Student: The target is the Peptidase M15B domain-containing protein from Bacillota, and the binder is a nanobody. Residues are numbered sequentially along each chain.

Target sequence: MTKIIVDNVYENTLETYYRSEDDTMPYVYGNTMRVKEFRGSSRSSVLWTTNAAMEAWNATRRTYGSPIPFRYAFKRIWEGGHGRQSQHYAGVSFDVGQSLSQSQRNRIWNVANDLGVWSYVEPQYMTPTWDGVSLKKYSST

Starting nanobody: DVQLVESGGGLVQPGGSLRLSCAASESKALKGSVAWYRQGPGEQRELVAVIDLLDLTYYADSVKGRFTISRDNAKNMVYLLMSNLRPEDTAVYYCNRGRRKPWGQGTQVTVSS

The two are predicted to dock like this:
């Protein structure tokens, strides 16, 4: 069983889940994201996300219409703490699409950018050696 | 922890319609995505429909074109309109967010002549 922590940004609570690697991630609907797919290349014993980020992901993944490989997710935590107060400034950054072609990554970028559900989608021109797409969803209220 | 409460189930003939309702014990609980699930006798719970944070909708193939999920922000409600019901739609229906426990009591839908 893999431990998963979800910052529920609407209720200002932390939720803990224990799910097998073949089960779906919390706040994912349908078979669009298993735990092992979200883990990607991460070796962390604990996975962390927010419900806001998972919902932005659902919209992006369903609009794109094809699998998007995960490399890993970064937990963004306000410096100086890990309490409930710090969660108001925390978020996640998803690094995705590394095994895809540049054309496919451009489509993912355009979908994510056009949906307007992410706090920041890293511009392609900022990273000319970039081999993935960075999708950021901040937890600020 | 906020609970979602299901209502609107009943007995209906094949081809009939029902509208299920999903209410929250606190109004803030319906700000994000909400999903309907169903569980038939001896079956695992399955996803039926989702309305996401953008009000985009997703449906299981078995109900696509017959069921409609919607949100009413004025009433703070999520609905599942079920049309052209079939005996196979007989189940306890639940609304939920992220498959959080505990599940609600659900609402029974029975499609029988």
């Amino acid at each position: 069983m893999t431990k998963i922590i979800v910052d529920n940004v609407y209720e200002n609570t932390l939720e803990t889940y224990y799910r097998s690697e073949d089960d779906t991630m919390p706040y994912v609907y349908g078979n669009t994201m298993r735990v092992k797919e979200f883990r990607g290349s991460s070796r962390s014993s604990v996975l962390w996300t927010t419900n806001a980020a998972m919902e932005a992901w659902n919209a992006t993944r369903r609009t794109y219409g094809s699998p998007i490989p995960f490399r890993y997710a970064f937990k963004r935590i306000w410096e100086g703490g890990h309490g409930r107060q710090s969660q108001h400034y925390a978020g996640v950054s998803f690094d995705v699409g590394q095994s895809l072609s540049q054309s496919q990554r451009n489509r993912i970028w355009n979908v994510a950018n056009d949906l307007g559900v992410w706090s920041y989608v890293e511009p392609q021109y900022m990273t000319p050696t970039w081999d993935g797409v960075s999708l950021k969803k901040y937890s600020s209220t | 922890d906020v609970q979602l409460v299901e209502s609107g189930g009943g007995l209906v003939q094949p081809g009939g319609s029902l509208r299920l309702s999903c209410a929250a014990s606190e109004s803030k609980a319906l700000k994000g995505s909400v999903a309907w699930y169903r569980q038939g006798p001896g079956e695992q719970r399955e996803l039926v429909a989702v309305i996401d944070l953008l009000d985009l909708t997703y449906y299981a193939d078995s109900v696509k074109g017959r069921f409609t999920i919607s949100r009413d922000n004025a009433k703070n409600m999520v609905y599942l309109l079920m049309s052209n019901l079939r005996p196979e739609d007989t189940a306890v229906y639940y609304c939920n967010r992220g498959r959080r426990k505990p599940w609600g009591q659900g609402t029974q839908v029975t499609v029988s002549s």

Every structure here is computed rather than measured, and each effect we discuss is read from a structure prediction model's interface score.

Student: The first mutant carries S33->T in CDR1, L53->I in CDR2 and R100->E in CDR3. How does it do?

Tutor: The predicted effect is strongly negative, so the starting design remains the best design so far. There, S33 hydrogen-bonds to target E55 and touches Y29, L53 packs against E55, and R100 forms a salt bridge with E15. The mutant has no reliable predicted placement. One likely factor is that E100 brings a negative charge towards the acidic E15, but the three mutations aren't separated.

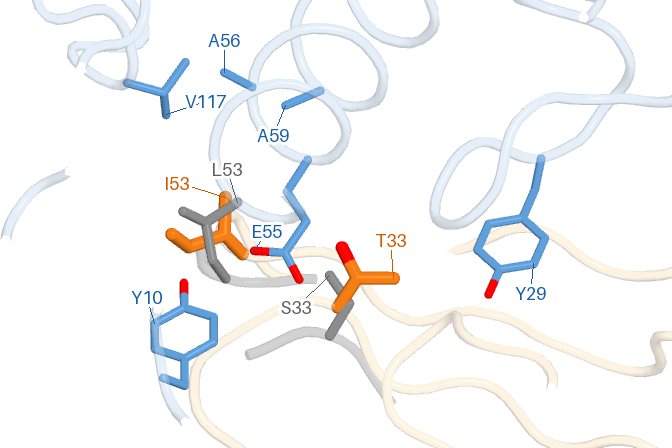
S33->T and L53->I near target residues Y29, E55 and V117, with old side chains gray, new ones orange and the target's residues blue. The close-ups each come from a single predicted structure, whose polar contacts are dashed; only those that persist from model to model count as bonds in the text.

Student: What about D52->E and L53->I in CDR2, together with R100->A in CDR3?

Tutor: This mutant outperforms its parent in silico and becomes the best design so far, so E52, I53 and A100 are carried forward. I53 keeps the contact with target E55 and adds V117. E52 lightly meets N58, A59 and R62, where D52 only grazed A59; its longer acidic chain may sit better near the basic R62. A100 gives up the salt bridge with E15 and keeps only the packing on Y17. The gain belongs to the group.

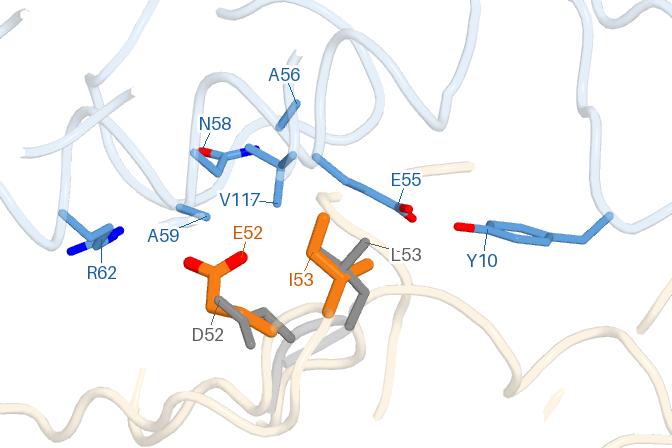
L53->I and D52->E near target residues E55, N58, R62 and V117.

Student: Now a single mutation in CDR3, G98->R?

Tutor: It is predicted to impair binding severely, and the best design so far is unchanged. G98 makes a backbone hydrogen bond with target Y29. With R98, the model finds no dependable pose. Glycine has no side chain, so the likely problem is that a long, charged one doesn't fit here.

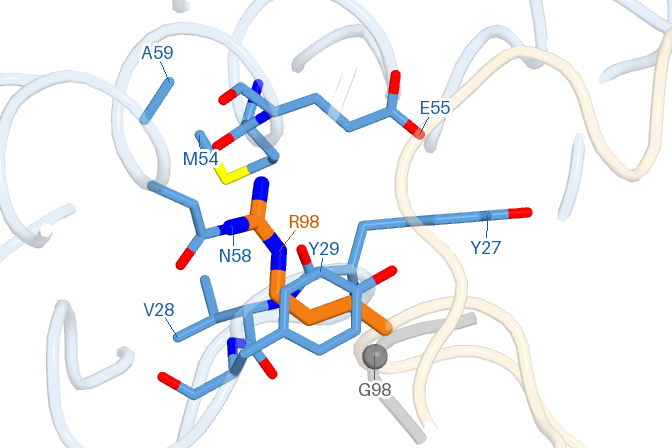
G98->R, laid onto the earlier design's pose, near target residues Y27, Y29 and E55.

Student: And S33->H in CDR1, also alone?

Tutor: It ranks much lower, and S33 stays. The serine packs on target E55 and holds it through a backbone hydrogen bond. H33 leaves the complex without a trustworthy pose, perhaps because the ring is too bulky for a spot that suits a small side chain.

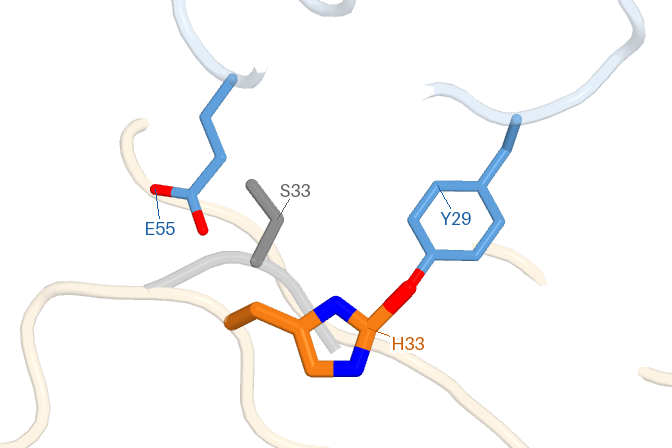
S33->H near target residues Y29 and E55.

Student: Next, G32->R in CDR1, L54->N in CDR2 and G98->S in CDR3?

Tutor: This one underperforms by a wide margin in silico, so none of the three is kept. G32 only brushes target Y10 and E55, L54 packs on L115 and V117, and G98 has its backbone bond with Y29. All of this is lost from confident prediction. Polar N54 is probably a poor match for the hydrophobic L115 and V117, though the mutant can't show which mutation does the damage.

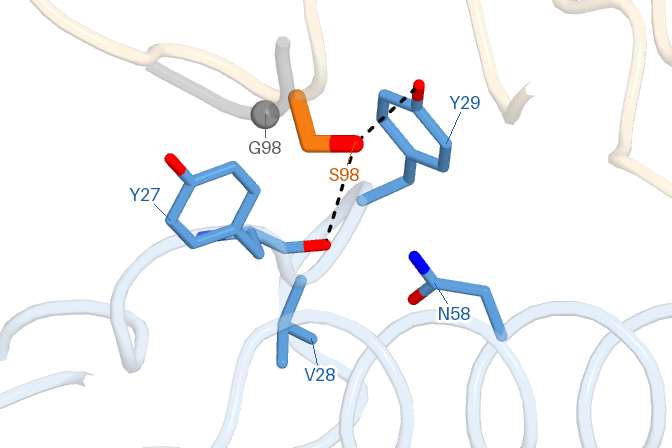
G98->S near target residues Y27, Y29 and N58.

Student: What does K101->R do in CDR3?

Tutor: Essentially nothing: the predicted effect is neutral, and K101 stays in the best design so far. K101 has no steady contact with the target, while R101 lightly touches E11 and E15. Elsewhere, Y58 gains packing on Y29, but G98 loses its backbone bond with Y29 and R99 its salt bridge with D23. Lysine and arginine carry the same charge, which may be why so little changes.

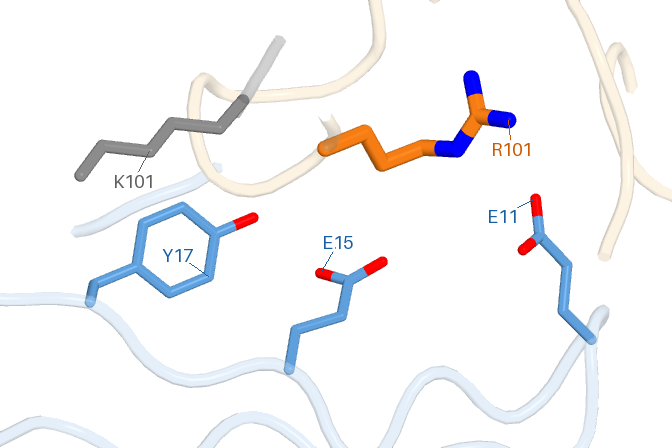
K101->R near target residues E11, E15 and Y17.

Student: How about S33->T in CDR1, Y58->K in CDR2 and A100->R in CDR3?

Tutor: Binding is predicted to be badly impaired, and the best design so far stands. Before the change, S33 engages target E55, Y58 packs on R62 and A100 packs on Y17. Afterwards no confident arrangement remains. The contacts don't tell us which mutation is responsible.

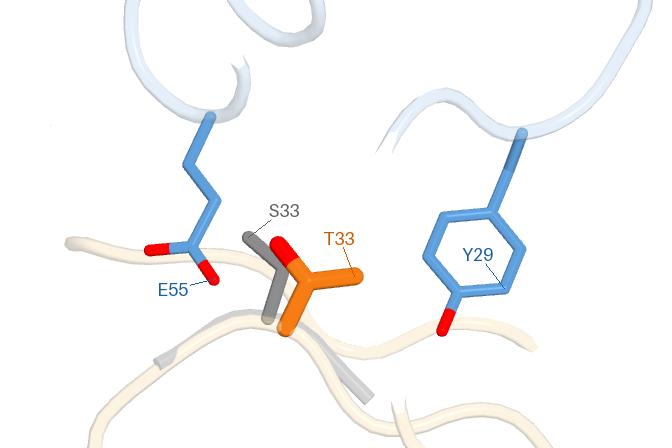
S33->T near target residues Y29 and E55.

Student: Then A35->S in CDR1, Y58->N in CDR2 and G98->S in CDR3?

Tutor: The mutant ranks far lower, and all three positions keep their old residues. A35 packs on target Y29, Y58 on R62, and G98 bonds to Y29 through its backbone. The model can't place the mutant reliably. S35 may weaken the packing on Y29 by putting a polar group where a small nonpolar one sat, but that is only one candidate among three.

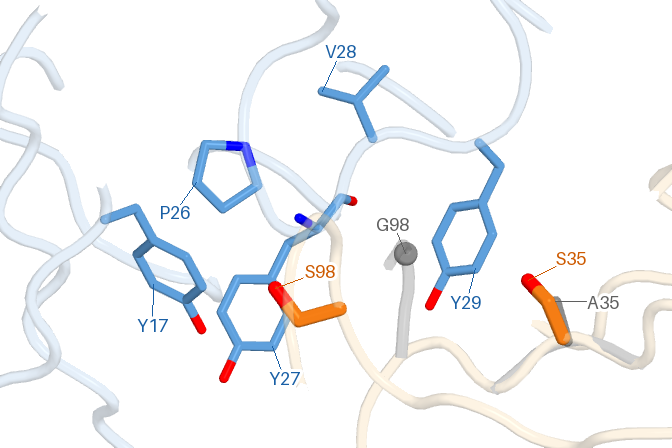
G98->S and A35->S, laid onto the earlier design's pose, near target residues Y17, Y27 and Y29.

Student: Here is a mutant confined to CDR2: E52->I, I53->D and L54->E.

Tutor: The predicted effect is negative, and large; the best design so far doesn't move. I53 packs on target E55 and V117, and L54 on L115 and V117, while E52 lightly touches N58, A59 and R62. None of these contacts survives with confidence. The likely trouble is negative charge placed against a hydrophobic patch, with the acidic E55 close by.

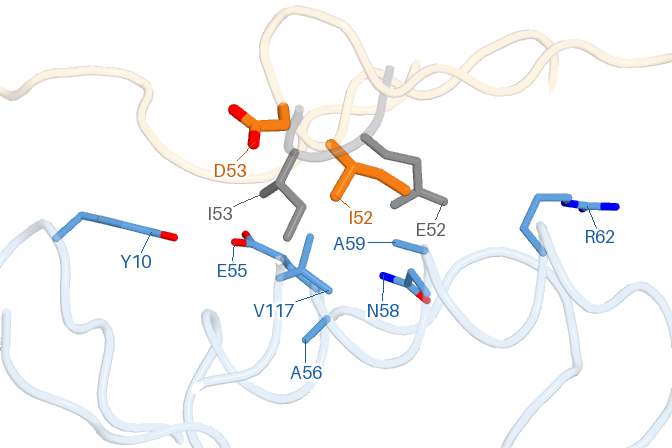
E52->I and I53->D near target residues E55, N58, R62 and V117.

Student: And E52->K with Y58->L in CDR2, plus G98->L in CDR3?

Tutor: It underperforms heavily in silico, so the parent is retained. E52 sits lightly by target N58, A59 and R62, Y58 packs on R62, and G98 bonds to Y29 through its backbone. The mutant has no pose worth trusting. K52 would bring a positive charge near the basic R62, a plausible cost, though the other two changes could matter as much.

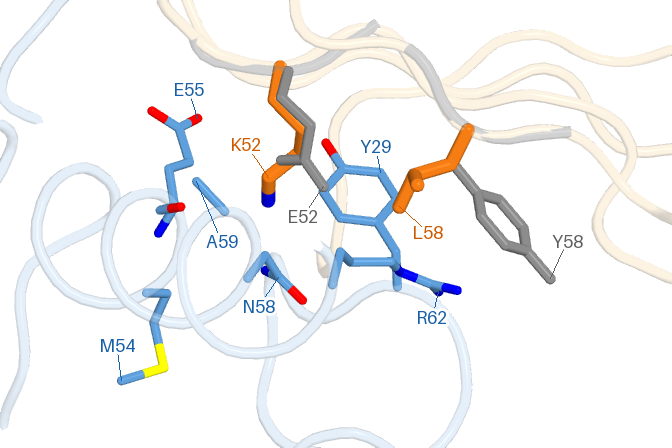
E52->K and Y58->L, laid onto the earlier design's pose, near target residues Y29, N58 and R62.

Student: What about E52->D, I53->L and Y58->I, all in CDR2?

Tutor: It ranks well below the best design so far, which stays as it is. The light contacts of E52 with target N58, A59 and R62, the packing of I53 on E55 and V117, and that of Y58 on R62 all drop out of confident prediction. The contacts don't explain why. D52 and L53 were both in the starting design, so neither is ruled out in itself.

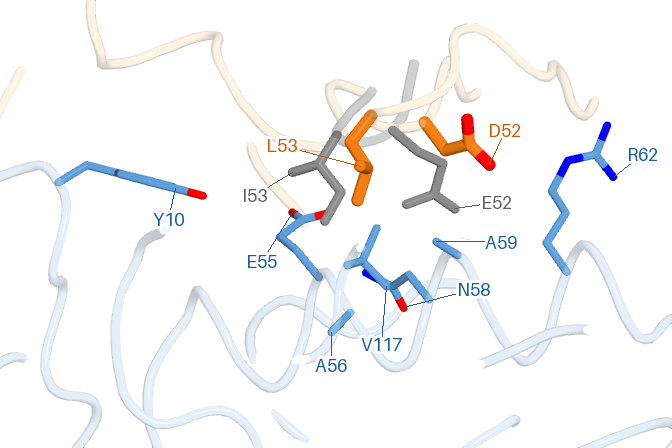
I53->L and E52->D near target residues E55, N58, R62 and V117.

Student: Now E52->D and Y58->K in CDR2 with A100->R in CDR3?

Tutor: Binding is predicted to suffer greatly, and nothing is carried forward. E52 had its light touch on target N58, A59 and R62, Y58 its packing on R62, and A100 its packing on Y17; the mutant yields no firm pose. D52 and R100 also came from the starting design, which puts some suspicion on K58, but the combination itself could be at fault.

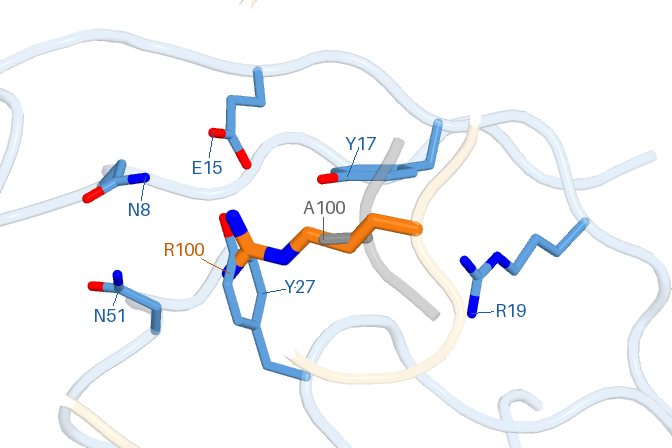
A100->R, laid onto the earlier design's pose, near target residues E15, Y17 and R19.

Student: Next, A35->S in CDR1 with I53->V and Y58->S in CDR2?

Tutor: The predicted effect is again strongly negative, so A35, I53 and Y58 remain. They pack on target Y29, on E55 and V117, and on R62, respectively. The mutant loses any confident placement. S58 is much smaller than tyrosine and probably offers R62 little to pack against, but the mutations can't be told apart.

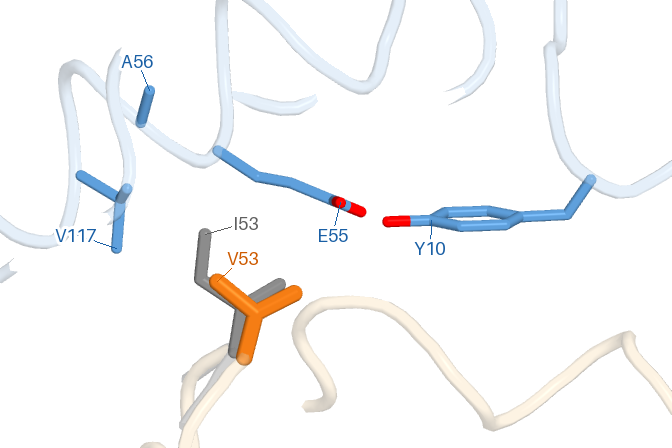
I53->V near target residues E55, A56 and V117.

Student: What happens with K28->R in CDR1 and L56->F and Y58->W in CDR2?

Tutor: This mutant ranks higher and becomes the best design so far, carrying R28, F56 and W58. The predicted pose shifts. F56 now packs on target A59 and R62, where L56 made only light contacts, and W58 packs on Y29 instead of R62. R28 touches Y10 more lightly than K28 did. E52 and R97 gain contacts, while S33 loses its packing on E55 and G98 its bond with Y29. The larger aromatic rings may offer more contact surface, but the credit is shared.

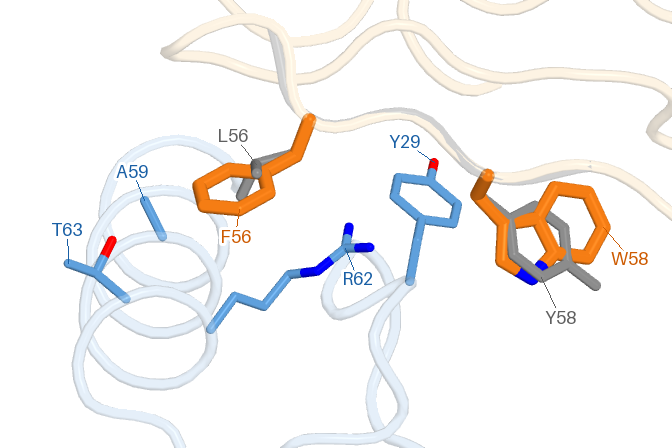
L56->F and Y58->W, with the old binder laid onto the new pose, near target residues Y29, A59 and R62.

Student: And R99->D in CDR3, by itself?

Tutor: It is predicted to improve binding, and D99 joins the best design so far. R99 packed on target Y17; D99 instead forms a salt bridge with R19. Opposite charges are the likely reason, and here a single mutation earns the credit. Around it, K101 gains a salt bridge with E11, while R97 loses its contacts with N8 and Y10.

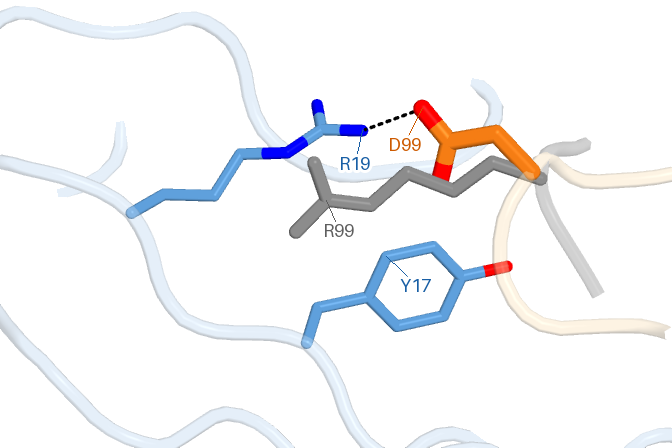
R99->D, with the old binder laid onto the new pose, near target residues Y17 and R19.

Student: Then V50->T and W58->V in CDR2 with G98->V in CDR3?

Tutor: The mutant falls far behind in silico, and all three old residues stay. V50 and W58 both pack on target Y29, and G98 lightly touches Y17 and Y27. No reliable pose replaces them. V58 has much less surface than tryptophan to offer Y29, a possible cause, but not an isolated one.

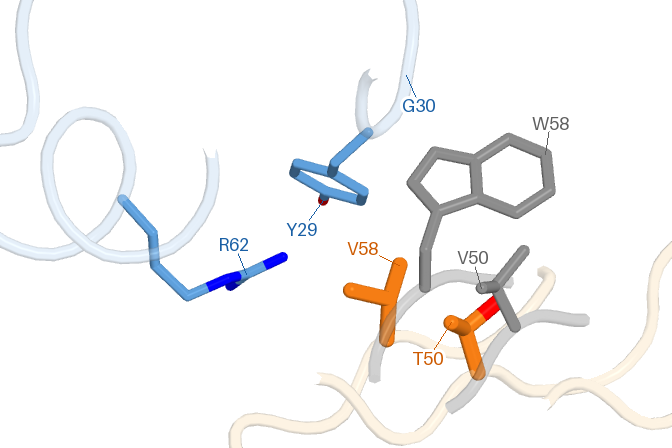
W58->V and V50->T near target residues Y29, G30 and R62.

Student: How does S33->T in CDR1 fare with W58->R in CDR2 and K101->E in CDR3?

Tutor: It outperforms its parent in silico, so T33, R58 and E101 enter the best design so far. T33 keeps the hydrogen bonds with target E55 and packs on Y27, Y29 and E55; its extra methyl group may help. R58 still packs on Y29, despite lying near the like-charged R62. E101 gives up the salt bridges K101 had with E11 and E15, so the contacts only partly explain the gain.

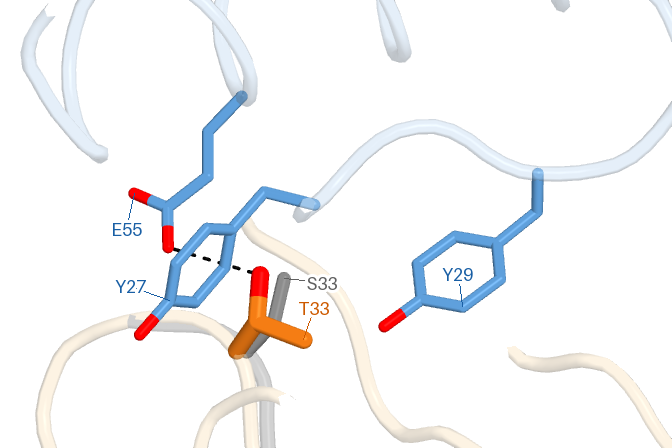
S33->T near target residues Y27, Y29 and E55.

Student: So which design comes out on top?

Tutor: This last mutant does, and it ranks far above the starting design. It combines K28->R, S33->T, D52->E, L53->I, L56->F, Y58->R, R99->D, R100->A and K101->E.

Best design: DVQLVESGGGLVQPGGSLRLSCAASESRALKGTVAWYRQGPGEQRELVAVIEILDFTRYADSVKGRFTISRDNAKNMVYLLMSNLRPEDTAVYYCNRGDAEPWGQGTQVTVSS

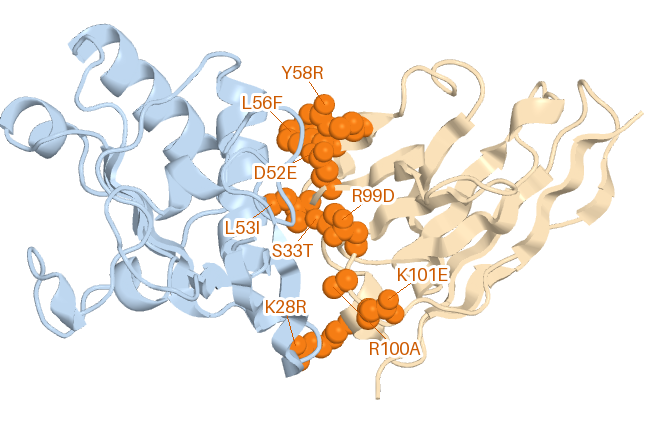
The whole complex, with the target pale blue, the binder pale orange, and the side chains that differ from the start shown as orange spheres.

Student: What does this target want from a binder?

Tutor: The predictions favor matching its charges. On the binder, D99 pairs with target R19, E52 with R62, and R97 with E11. Only D99 was tested alone.

They also favor nonpolar side chains at 53 and 54, against target V117, with F56 over A59 and R62. Polar or acidic replacements at 53 and 54 appear only in mutants that fail, though always in company. A35 and V50 also look best left small and nonpolar.

Position 33 wants something small that can hydrogen-bond to target E55. Histidine fails there alone; threonine fails in two combinations and succeeds in one, so its partners matter. Keep glycine at 98: arginine fails alone, and serine, leucine and valine fail in groups.

Position 58 is less clear. Tyrosine, tryptophan and arginine all appear in successful designs, while lysine and several smaller residues appear only in failures. Position 101 seems tolerant. All of this is prediction, and whether any of these designs really binds is unknown.